Interviewer: The target is the cell division protein ZapA from Bacteroidota, possibly just one domain of it: MGELSIKIKIIDREYPMRTEASDEERLRTAARLVNEQVSELRKRFGLDDKQDLLAMVAFLSLEEKMRAEEEKSTLERTLARKMSTLDDLISSVLAE

The starting binder is a nanobody: EVQLVESGGGLVQAGGSLRLSCVASGIDVLLSLLAWYRQPPGNERDWVATILLVFKHYADSVKGRFTVSRDNAKNTLYLQMNSLEPEDTATYYCWDYRTNIWGQGTLVTVSS

In silico complex, binder last:
Amino acid sequence: MGELSIKIKIIDREYPMRTEASDEERLRTAARLVNEQVSELRKRFGLDDKQDLLAMVAFLSLEEKMRAEEEKSTLERTLARKMSTLDDLISSVLAE
Amino acid sequence: EVQLVESGGGLVQAGGSLRLSCVASGIDVLLSLLAWYRQPPGNERDWVATILLVFKHYADSVKGRFTVSRDNAKNTLYLQMNSLEPEDTATYYCWDYRTNIWGQGTLVTVSS
């Protein structure tokens, strides 16, 4: 019902696909971001090998994801400690 | 806090070798895209070499003479420079792609 036929271009290859209309913008944004990073690496370092460019983009994206997950885990632990401290404080006040 | 600190520059005769070091803190050298740039006197900063994991890339002017590498245990990036030419005279900088942070630079002078 709400499916569209679209073409997503990564570097110089087109990928036809069907997608929900509500997902089209997200898919096009992801492709644009990949192409932008490929273009930046190509221009900055004079790189032409498409496999190397895509591999570098994949590793940079994975590193960013790994760092974000690590930061989330740290924040979750910090929040848990702060809530425990607050709970102890409230309990001590109520006991007096 | 991300910091990059270069060292190993100096005066060397043409045909000689030097190894530059860049000690990193606040980033993980293993998973970072790191690069060496150089700024010849009176000129703009030029790209020299890039490393990301197993991928190493070099400017045409240094291919076969320079080698980029890293030591993950010391969180340090290296540039091995062989068969140095007077044209290699420059201040050499290491650079982190993600943070866009530069080191202070280390001067290499190649005398003829």
């Amino acid at each position: 019902m709400g499916e569209l036929s679209i073409k997503i271009k990564i570097i110089d290859r087109e990928y036809p696909m069907r997608t929900e209309a509500s997902d089209e913008e997200r898919l096009r944004t992801a492709a644009r971001l990949v192409n932008e990073q490929v273009s930046e690496l190509r221009k900055r370092f004079g790189l032409d090998d498409k496999q190397d460019l895509l591999a570098m983009v994949a590793f940079l994206s994975l590193e960013e994801k790994m760092r974000a997950e690590e930061e989330k885990s740290t924040l979750e632990r910090t929040l848990a400690r702060k809530m425990s401290t607050l709970d102890d404080l409230i309990s001590s006040v109520l006991a007096e | 806090e991300v910091q990059l600190v270069e060292s190993g520059g100096g005066l060397v005769q043409a045909g000689g070798s030097l190894r530059l070091s860049c000690v990193a803190s606040g980033i993980d050298v293993l998973l970072s895209l790191l690069a060496w740039y150089r700024q010849p006197p009176g000129n703009e900063r030029d790209w020299v070499a890039t490393i990301l994991l197993v991928f190493k890339h070099y400017a045409d002017s240094v291919k076969g003479r320079f080698t980029v590498s890293r030591d993950n245990a010391k969180n340090t990036l290296y540039l091995q420079m062989n068969s140095l030419e007077p044209e290699d005279t420059a201040t050499y900088y290491c650079w982190d792609y993600r943070t866009n942070i530069w080191g202070q630079g280390t001067l290499v002078t190649v005398s003829s």

Where do they meet?

Designer: On a mostly helical surface of ZapA, where hydrophobic F45, L47, A55, M56, F59 and L60 lie alongside polar Q37, E40, R44, D52 and R67. The nanobody uses all three binding loops, CDR1 to CDR3, plus framework residues Y37 and W47. Numbering runs sequentially along each chain and follows no antibody scheme. All structures and binding changes here are computed predictions, not observations.

Interviewer: With the starting nanobody as the baseline, what does T50Y/H57V do?

Designer: Predicted binding is weaker. In the baseline, these CDR2 residues rest against the target, T50 on F45 and H57 on L47. The variant cannot be placed reliably, so its contacts are unknown. Tyrosine may be too bulky at 50, but either swap could be responsible.

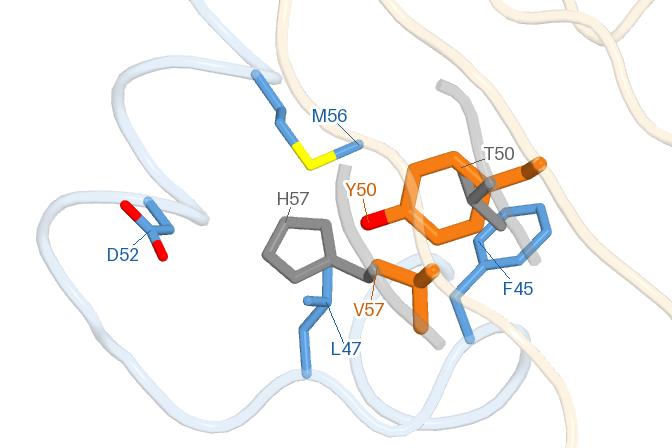
T50Y/H57V near target F45, L47, D52 and M56, with old side chains gray, new ones orange and target residues blue. Dashes in these pictures mark polar contacts in a single prediction; only those that persist from model to model count as bonds in the text.

Interviewer: What about L33P/F55V?

Designer: Predicted affinity is much lower. Binder L33 in CDR1 touches target F45 and L60, while binder F55 in CDR2 covers target D52, A55, M56 and F59. No dependable arrangement emerges for the variant. Proline may distort the backbone and valine offers less surface than a ring, though their effects can't be separated.

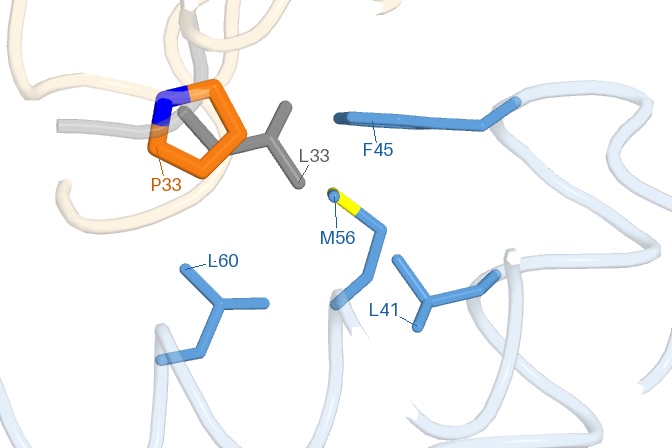
L33P with target L41, F45, M56 and L60.

Interviewer: How does T50P/Y97K fare?

Designer: It is predicted to be deleterious. Proline keeps the contact with target F45. In CDR3, Y97 hydrogen-bonds to target Q37 and E40 and lies against E40 and L60. Lysine still reaches L60 and forms a salt bridge with E40, but the Q37 bond disappears, as does one between binder Y37 and target R44. The new charge pair apparently doesn't cover the combined cost.

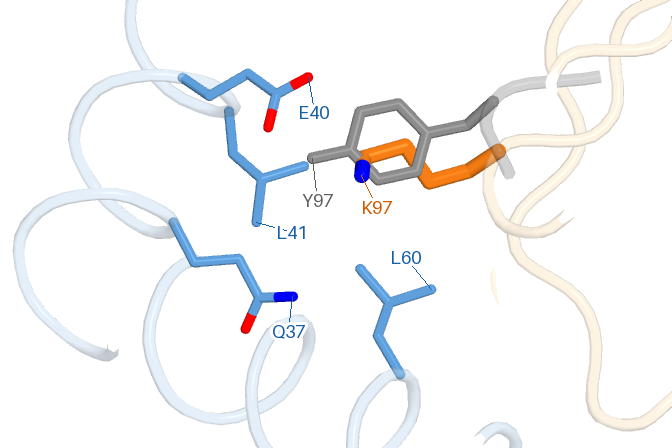
Y97K with target Q37, E40, L41 and L60.

Interviewer: And Y97M/R98Q?

Designer: The predicted effect is negative. Binder R98 sits against target R67, positive beside positive, and glutamine removes that pairing and touches target L60 instead. Methionine at 97 contacts target E40 and L41 but lacks tyrosine's hydrogen bonds. That loss may outweigh any relief from repulsion.

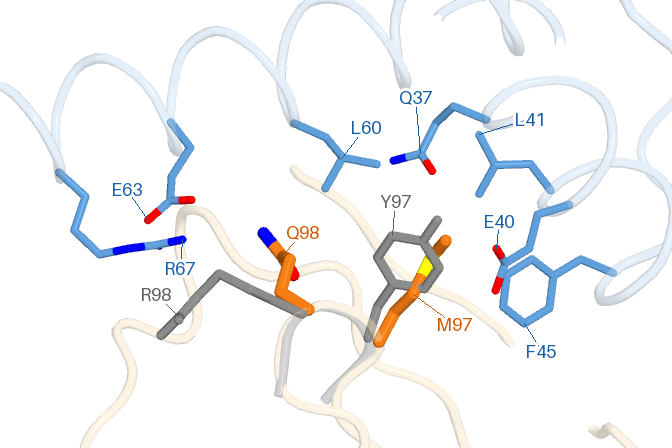
Y97M/R98Q with target residues including Q37, E40, L41, L60 and R67.

Interviewer: What happens with L33F alone?

Designer: Predicted binding is weaker. Phenylalanine retains leucine's contacts with target F45 and L60 and adds L41 and M56, so the contacts don't explain the result. Crowding is one possibility: touching more residues need not mean fitting better.

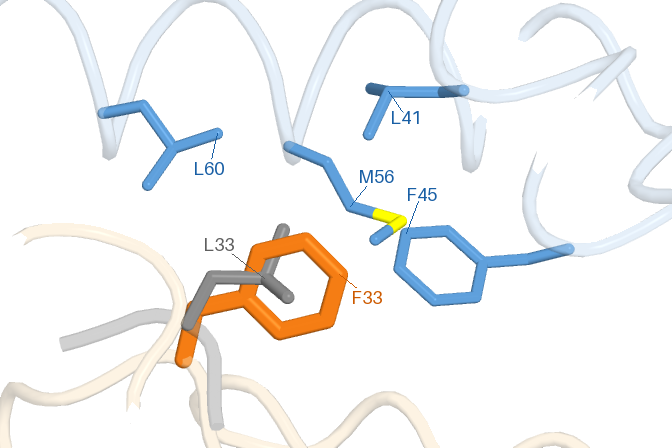
L33F among target L41, F45, M56 and L60.

Interviewer: And F55H?

Designer: Predicted affinity is lower, and the variant's position on ZapA is uncertain. Histidine keeps a ring but is smaller and more polar than phenylalanine, which probably suits the nonpolar surface of target A55, M56 and F59 less well.

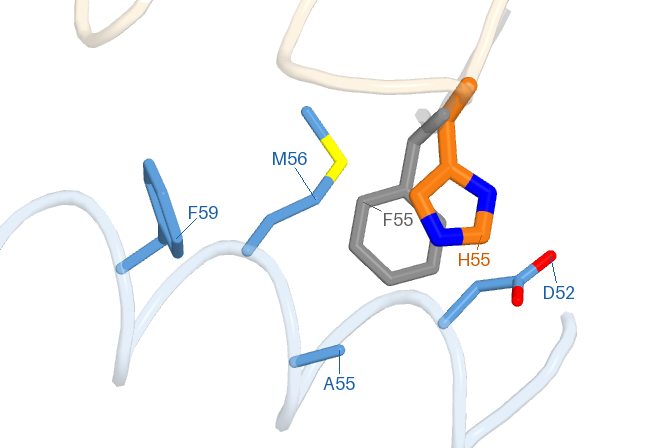
F55H beside target D52, A55, M56 and F59.

Interviewer: What does L33I do?

Designer: It is predicted to be strongly deleterious. There is no trustworthy structure to show what becomes of the contacts with target F45 and L60. Isoleucine matches leucine in size but branches nearer the backbone. Together with L33F, this suggests that position 33 needs a particular shape as well as hydrophobicity.

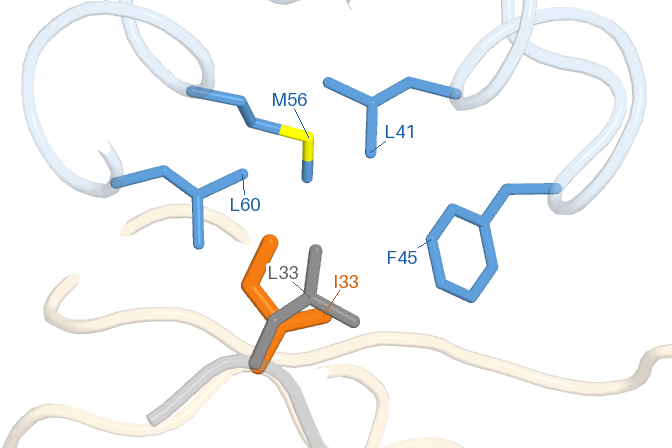
L33I with target L41, F45, M56 and L60.

Interviewer: How about Y97E?

Designer: The predicted effect is negative. No clear binding geometry emerges, but the swap removes the ring that lies against target E40 and L60 and could put a negative charge beside E40. Repulsion and lost packing are both plausible.

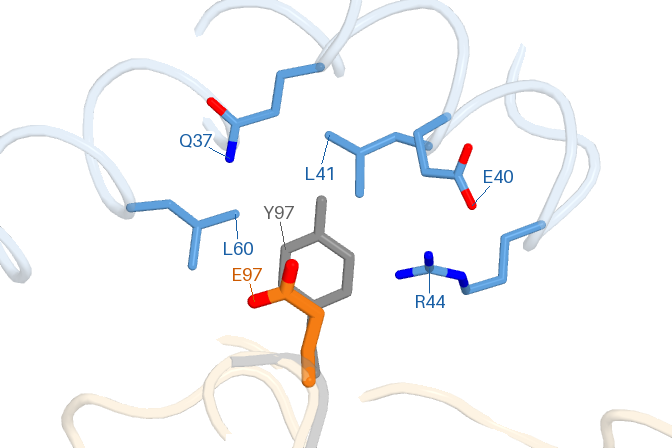
Y97E near target Q37, E40, L41, R44 and L60.

Interviewer: What about D28I, in CDR1?

Designer: It is predicted to be neutral. Neither aspartate nor isoleucine makes lasting contact with ZapA, which may be why such different chemistry matters so little. The swap isn't kept, and the starting nanobody remains the baseline.

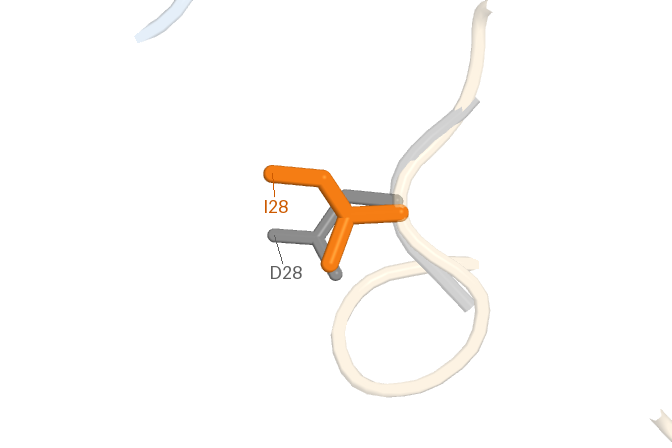
D28I, with no target residue near enough to be drawn.

Interviewer: And L52F/Y97F?

Designer: Predicted binding is weaker. Binder L52 touches target M56 and L60, and phenylalanine extends that to F59. At 97, the ring lies against target E40, L41 and L60, but without the hydroxyl it loses the hydrogen bonds to Q37 and E40. Binder Y37 also trades its bond to target R44 for contact with F45. The polar losses are a likely cause, though neither swap is isolated.

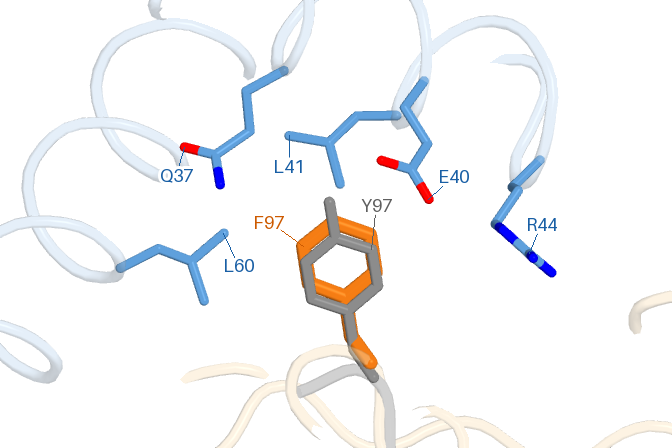
Y97F with target Q37, E40, L41, R44 and L60.

Interviewer: What comes of L53K/R98P?

Designer: Predicted affinity is far lower. In the baseline, L53 leans on target F59 and R98 on target R67, while the variant has no reliable placement. Lysine brings charge to a hydrophobic contact and proline may reshape CDR3, so either could do harm.

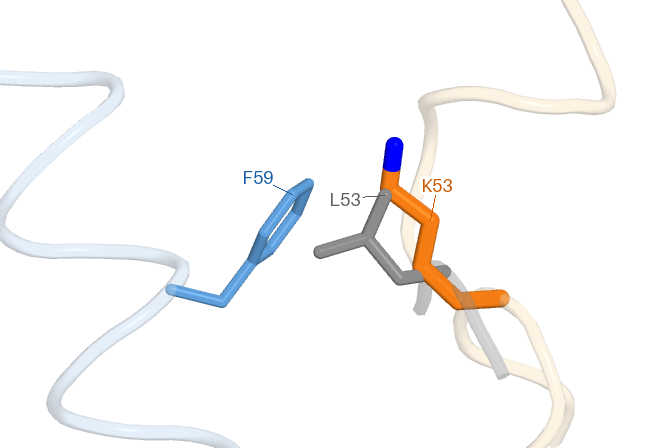
L53K beside target F59.

Interviewer: How does F55N compare?

Designer: It is predicted to be deleterious. Where phenylalanine spreads across target D52, A55, M56 and F59, asparagine only grazes D52 and M56. As with histidine, a smaller, more polar side chain seems to cover this patch poorly.

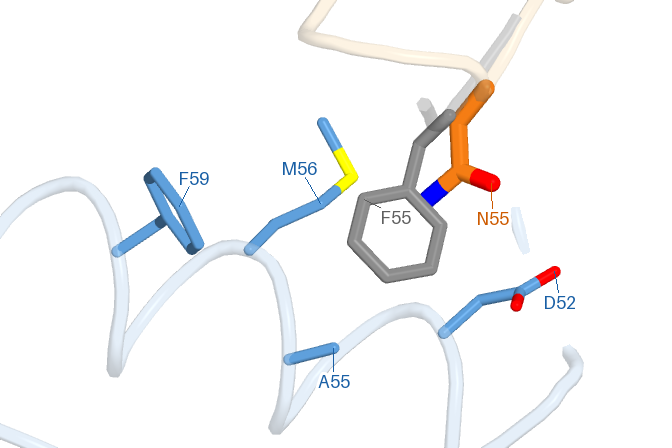
F55N with target D52, A55, M56 and F59.

Interviewer: And L31I/L52I?

Designer: The predicted effect is negative. Binder L31 only brushes target E63 and M66, whereas L52 sits against M56 and L60. That makes altered branching at 52 the likelier cause, but the variant's geometry is too uncertain to confirm it.

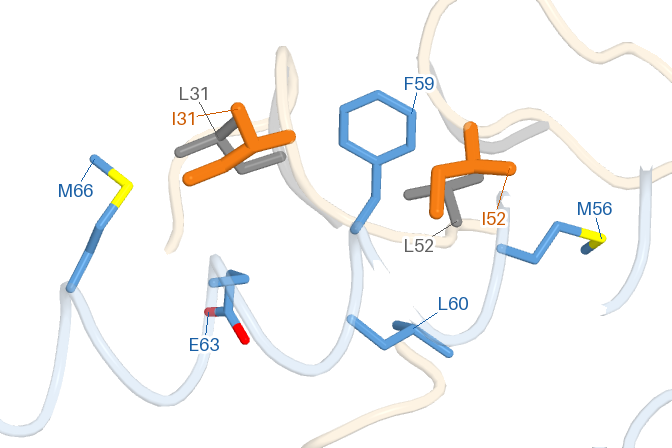
L31I/L52I with target M56, F59, L60, E63 and M66.

Interviewer: What about A35L/L53I?

Designer: Predicted binding is weaker. Binder A35 lies just within reach of target F45, and L53 meets target F59. Leucine might not fit in alanine's space, or isoleucine might meet F59 less well. Without a credible structure for the variant, that stays unresolved.

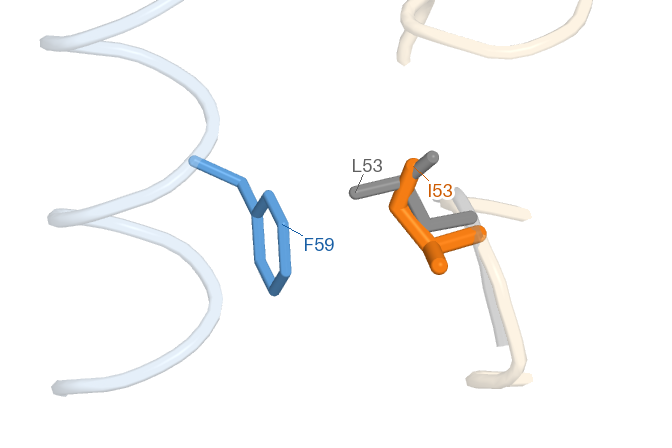
L53I beside target F59.

Interviewer: What does L30E/L52Y do?

Designer: Predicted binding is stronger, and this variant becomes the baseline. Position 30 has no consistent target contact before or after. Tyrosine at 52 keeps leucine's contacts with target M56 and L60, adds F59, and hydrogen-bonds to the backbone of L60. A ring with a polar tip seems to suit this stretch of helix, although a contribution from binder E30 can't be excluded.

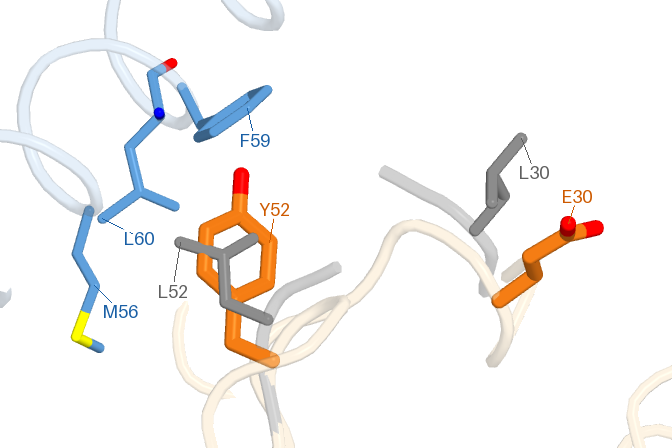
L30E/L52Y with target M56, F59 and L60.

Interviewer: From that baseline, how does Y52G/F55W fare?

Designer: The predicted effect is strongly negative, and the variant finds no convincing position on ZapA. Glycine removes the whole side chain lying against target M56, F59 and L60 and may loosen CDR2. Tryptophan enlarges the ring facing target D52, A55, M56 and F59. The pair doesn't reveal what either swap does alone.

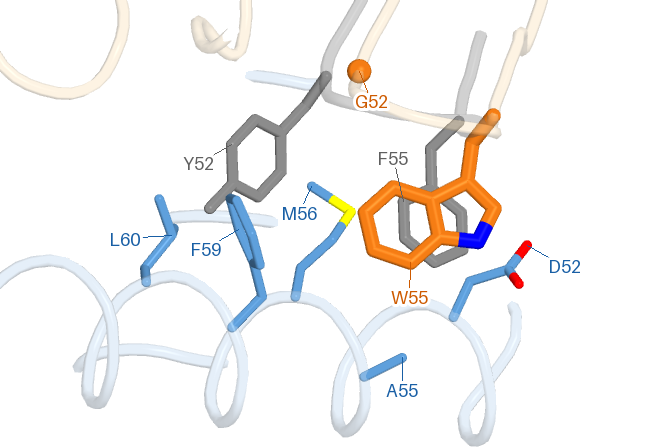
Y52G/F55W with target D52, A55, M56, F59 and L60.

Interviewer: And T50V?

Designer: It is predicted to be beneficial, so it joins L30E/L52Y in the baseline. Valine has threonine's shape with a methyl in place of the hydroxyl. Both touch target F45, and the fully nonpolar side chain probably suits that ring better. Elsewhere, binder H57 gains hydrogen bonds to the backbone of target F45 and G46, while binder W95 loses a contact it had with F45, so part of the effect may be indirect.

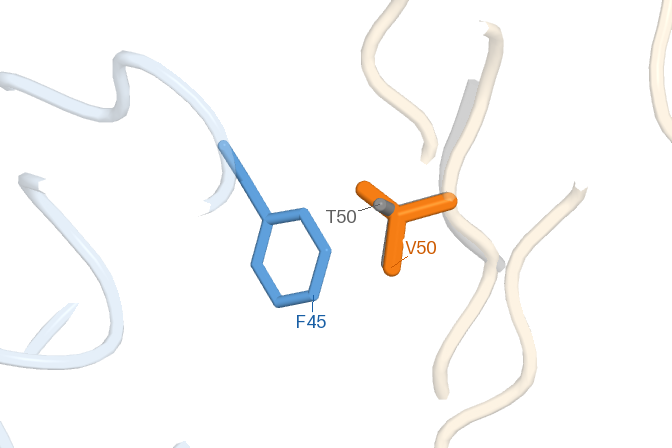
T50V beside target F45.

Interviewer: What happens with L53V?

Designer: Predicted affinity is about the same. Valine touches target F59 as leucine does, and binder Y52 gains a hydrogen bond to the F59 backbone without evident benefit. A smaller hydrophobic residue seems adequate here, but the baseline keeps L53.

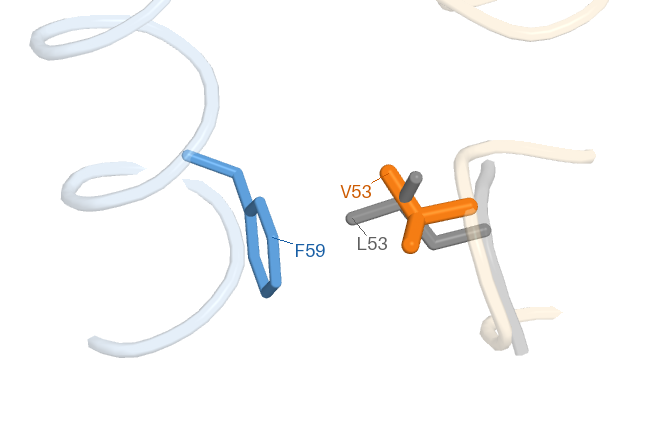
L53V beside target F59.

Interviewer: How about F55W/H57N?

Designer: Predicted affinity is higher, and both swaps are kept. In this baseline, binder F55 touches target D52, A55 and M56. Tryptophan also reaches F59, and its ring NH can donate the new hydrogen bond to D52, which phenylalanine cannot. Asparagine at 57 preserves the bonds to the backbone of target F45 and G46 and the contact with L47, though it no longer packs against G46. Binder W95 regains target F45.

Tryptophan offers an appealing explanation, but the credit belongs to the pair. Its presence here does suggest that glycine is the main problem in Y52G/F55W.

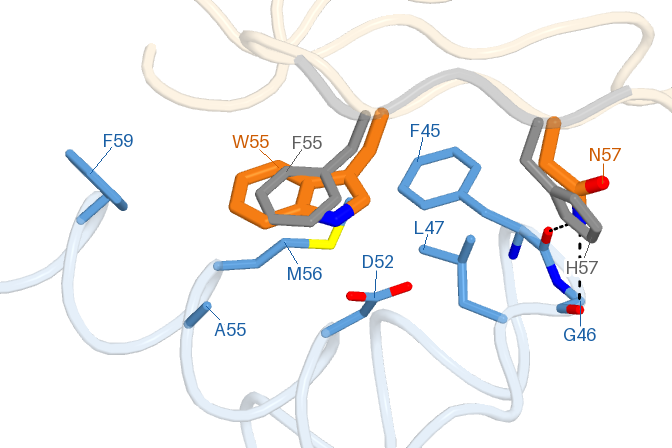
F55W/H57N with target F45, G46, L47, D52, A55, M56 and F59.

Interviewer: Which design is best overall?

Designer: The one carrying L30E/T50V/L52Y/F55W/H57N. Its predicted binding is much stronger than the starting nanobody's, with moderate confidence in the modelled interface. Its sequence is: EVQLVESGGGLVQAGGSLRLSCVASGIDVELSLLAWYRQPPGNERDWVAVIYLVWKNYADSVKGRFTVSRDNAKNTLYLQMNSLEPEDTATYYCWDYRTNIWGQGTLVTVSS

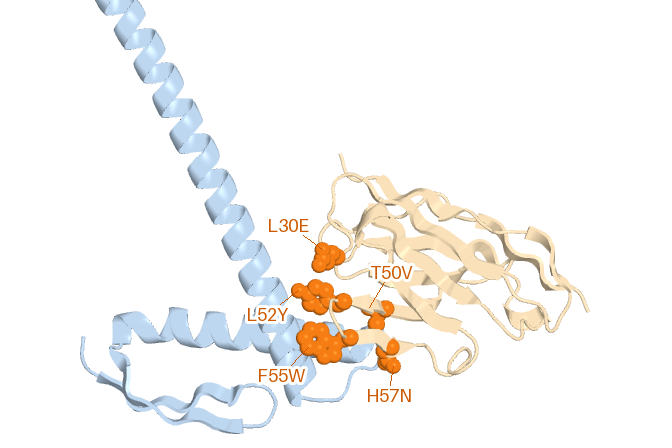
The whole final complex, with the target pale blue, the binder pale orange and side chains that differ from the start as orange spheres.

Interviewer: So what does this target want from a binder?

Designer: The predictions favor closely fitted hydrophobic contacts supported by hydrogen bonds. Around target F45, that means leucine at binder position 33 and a small nonpolar valine at 50, alongside W47 and W95. The helix bearing target M56, F59 and L60 is best matched by tyrosine at binder position 52, leucine or valine at 53, and tryptophan at 55, which also bonds to target D52. Binder 57 suits a side chain that bonds to the backbone of target F45 and G46, as asparagine and histidine can. At binder 97, tyrosine supplies both a ring and a hydroxyl for target Q37 and E40.

The predictions argue against isoleucine or phenylalanine at binder position 33, smaller polar residues at 55, and negative charge at 97. Proline or glycine at contact positions also looks risky, as does lysine facing target F59, though that evidence comes only from paired swaps.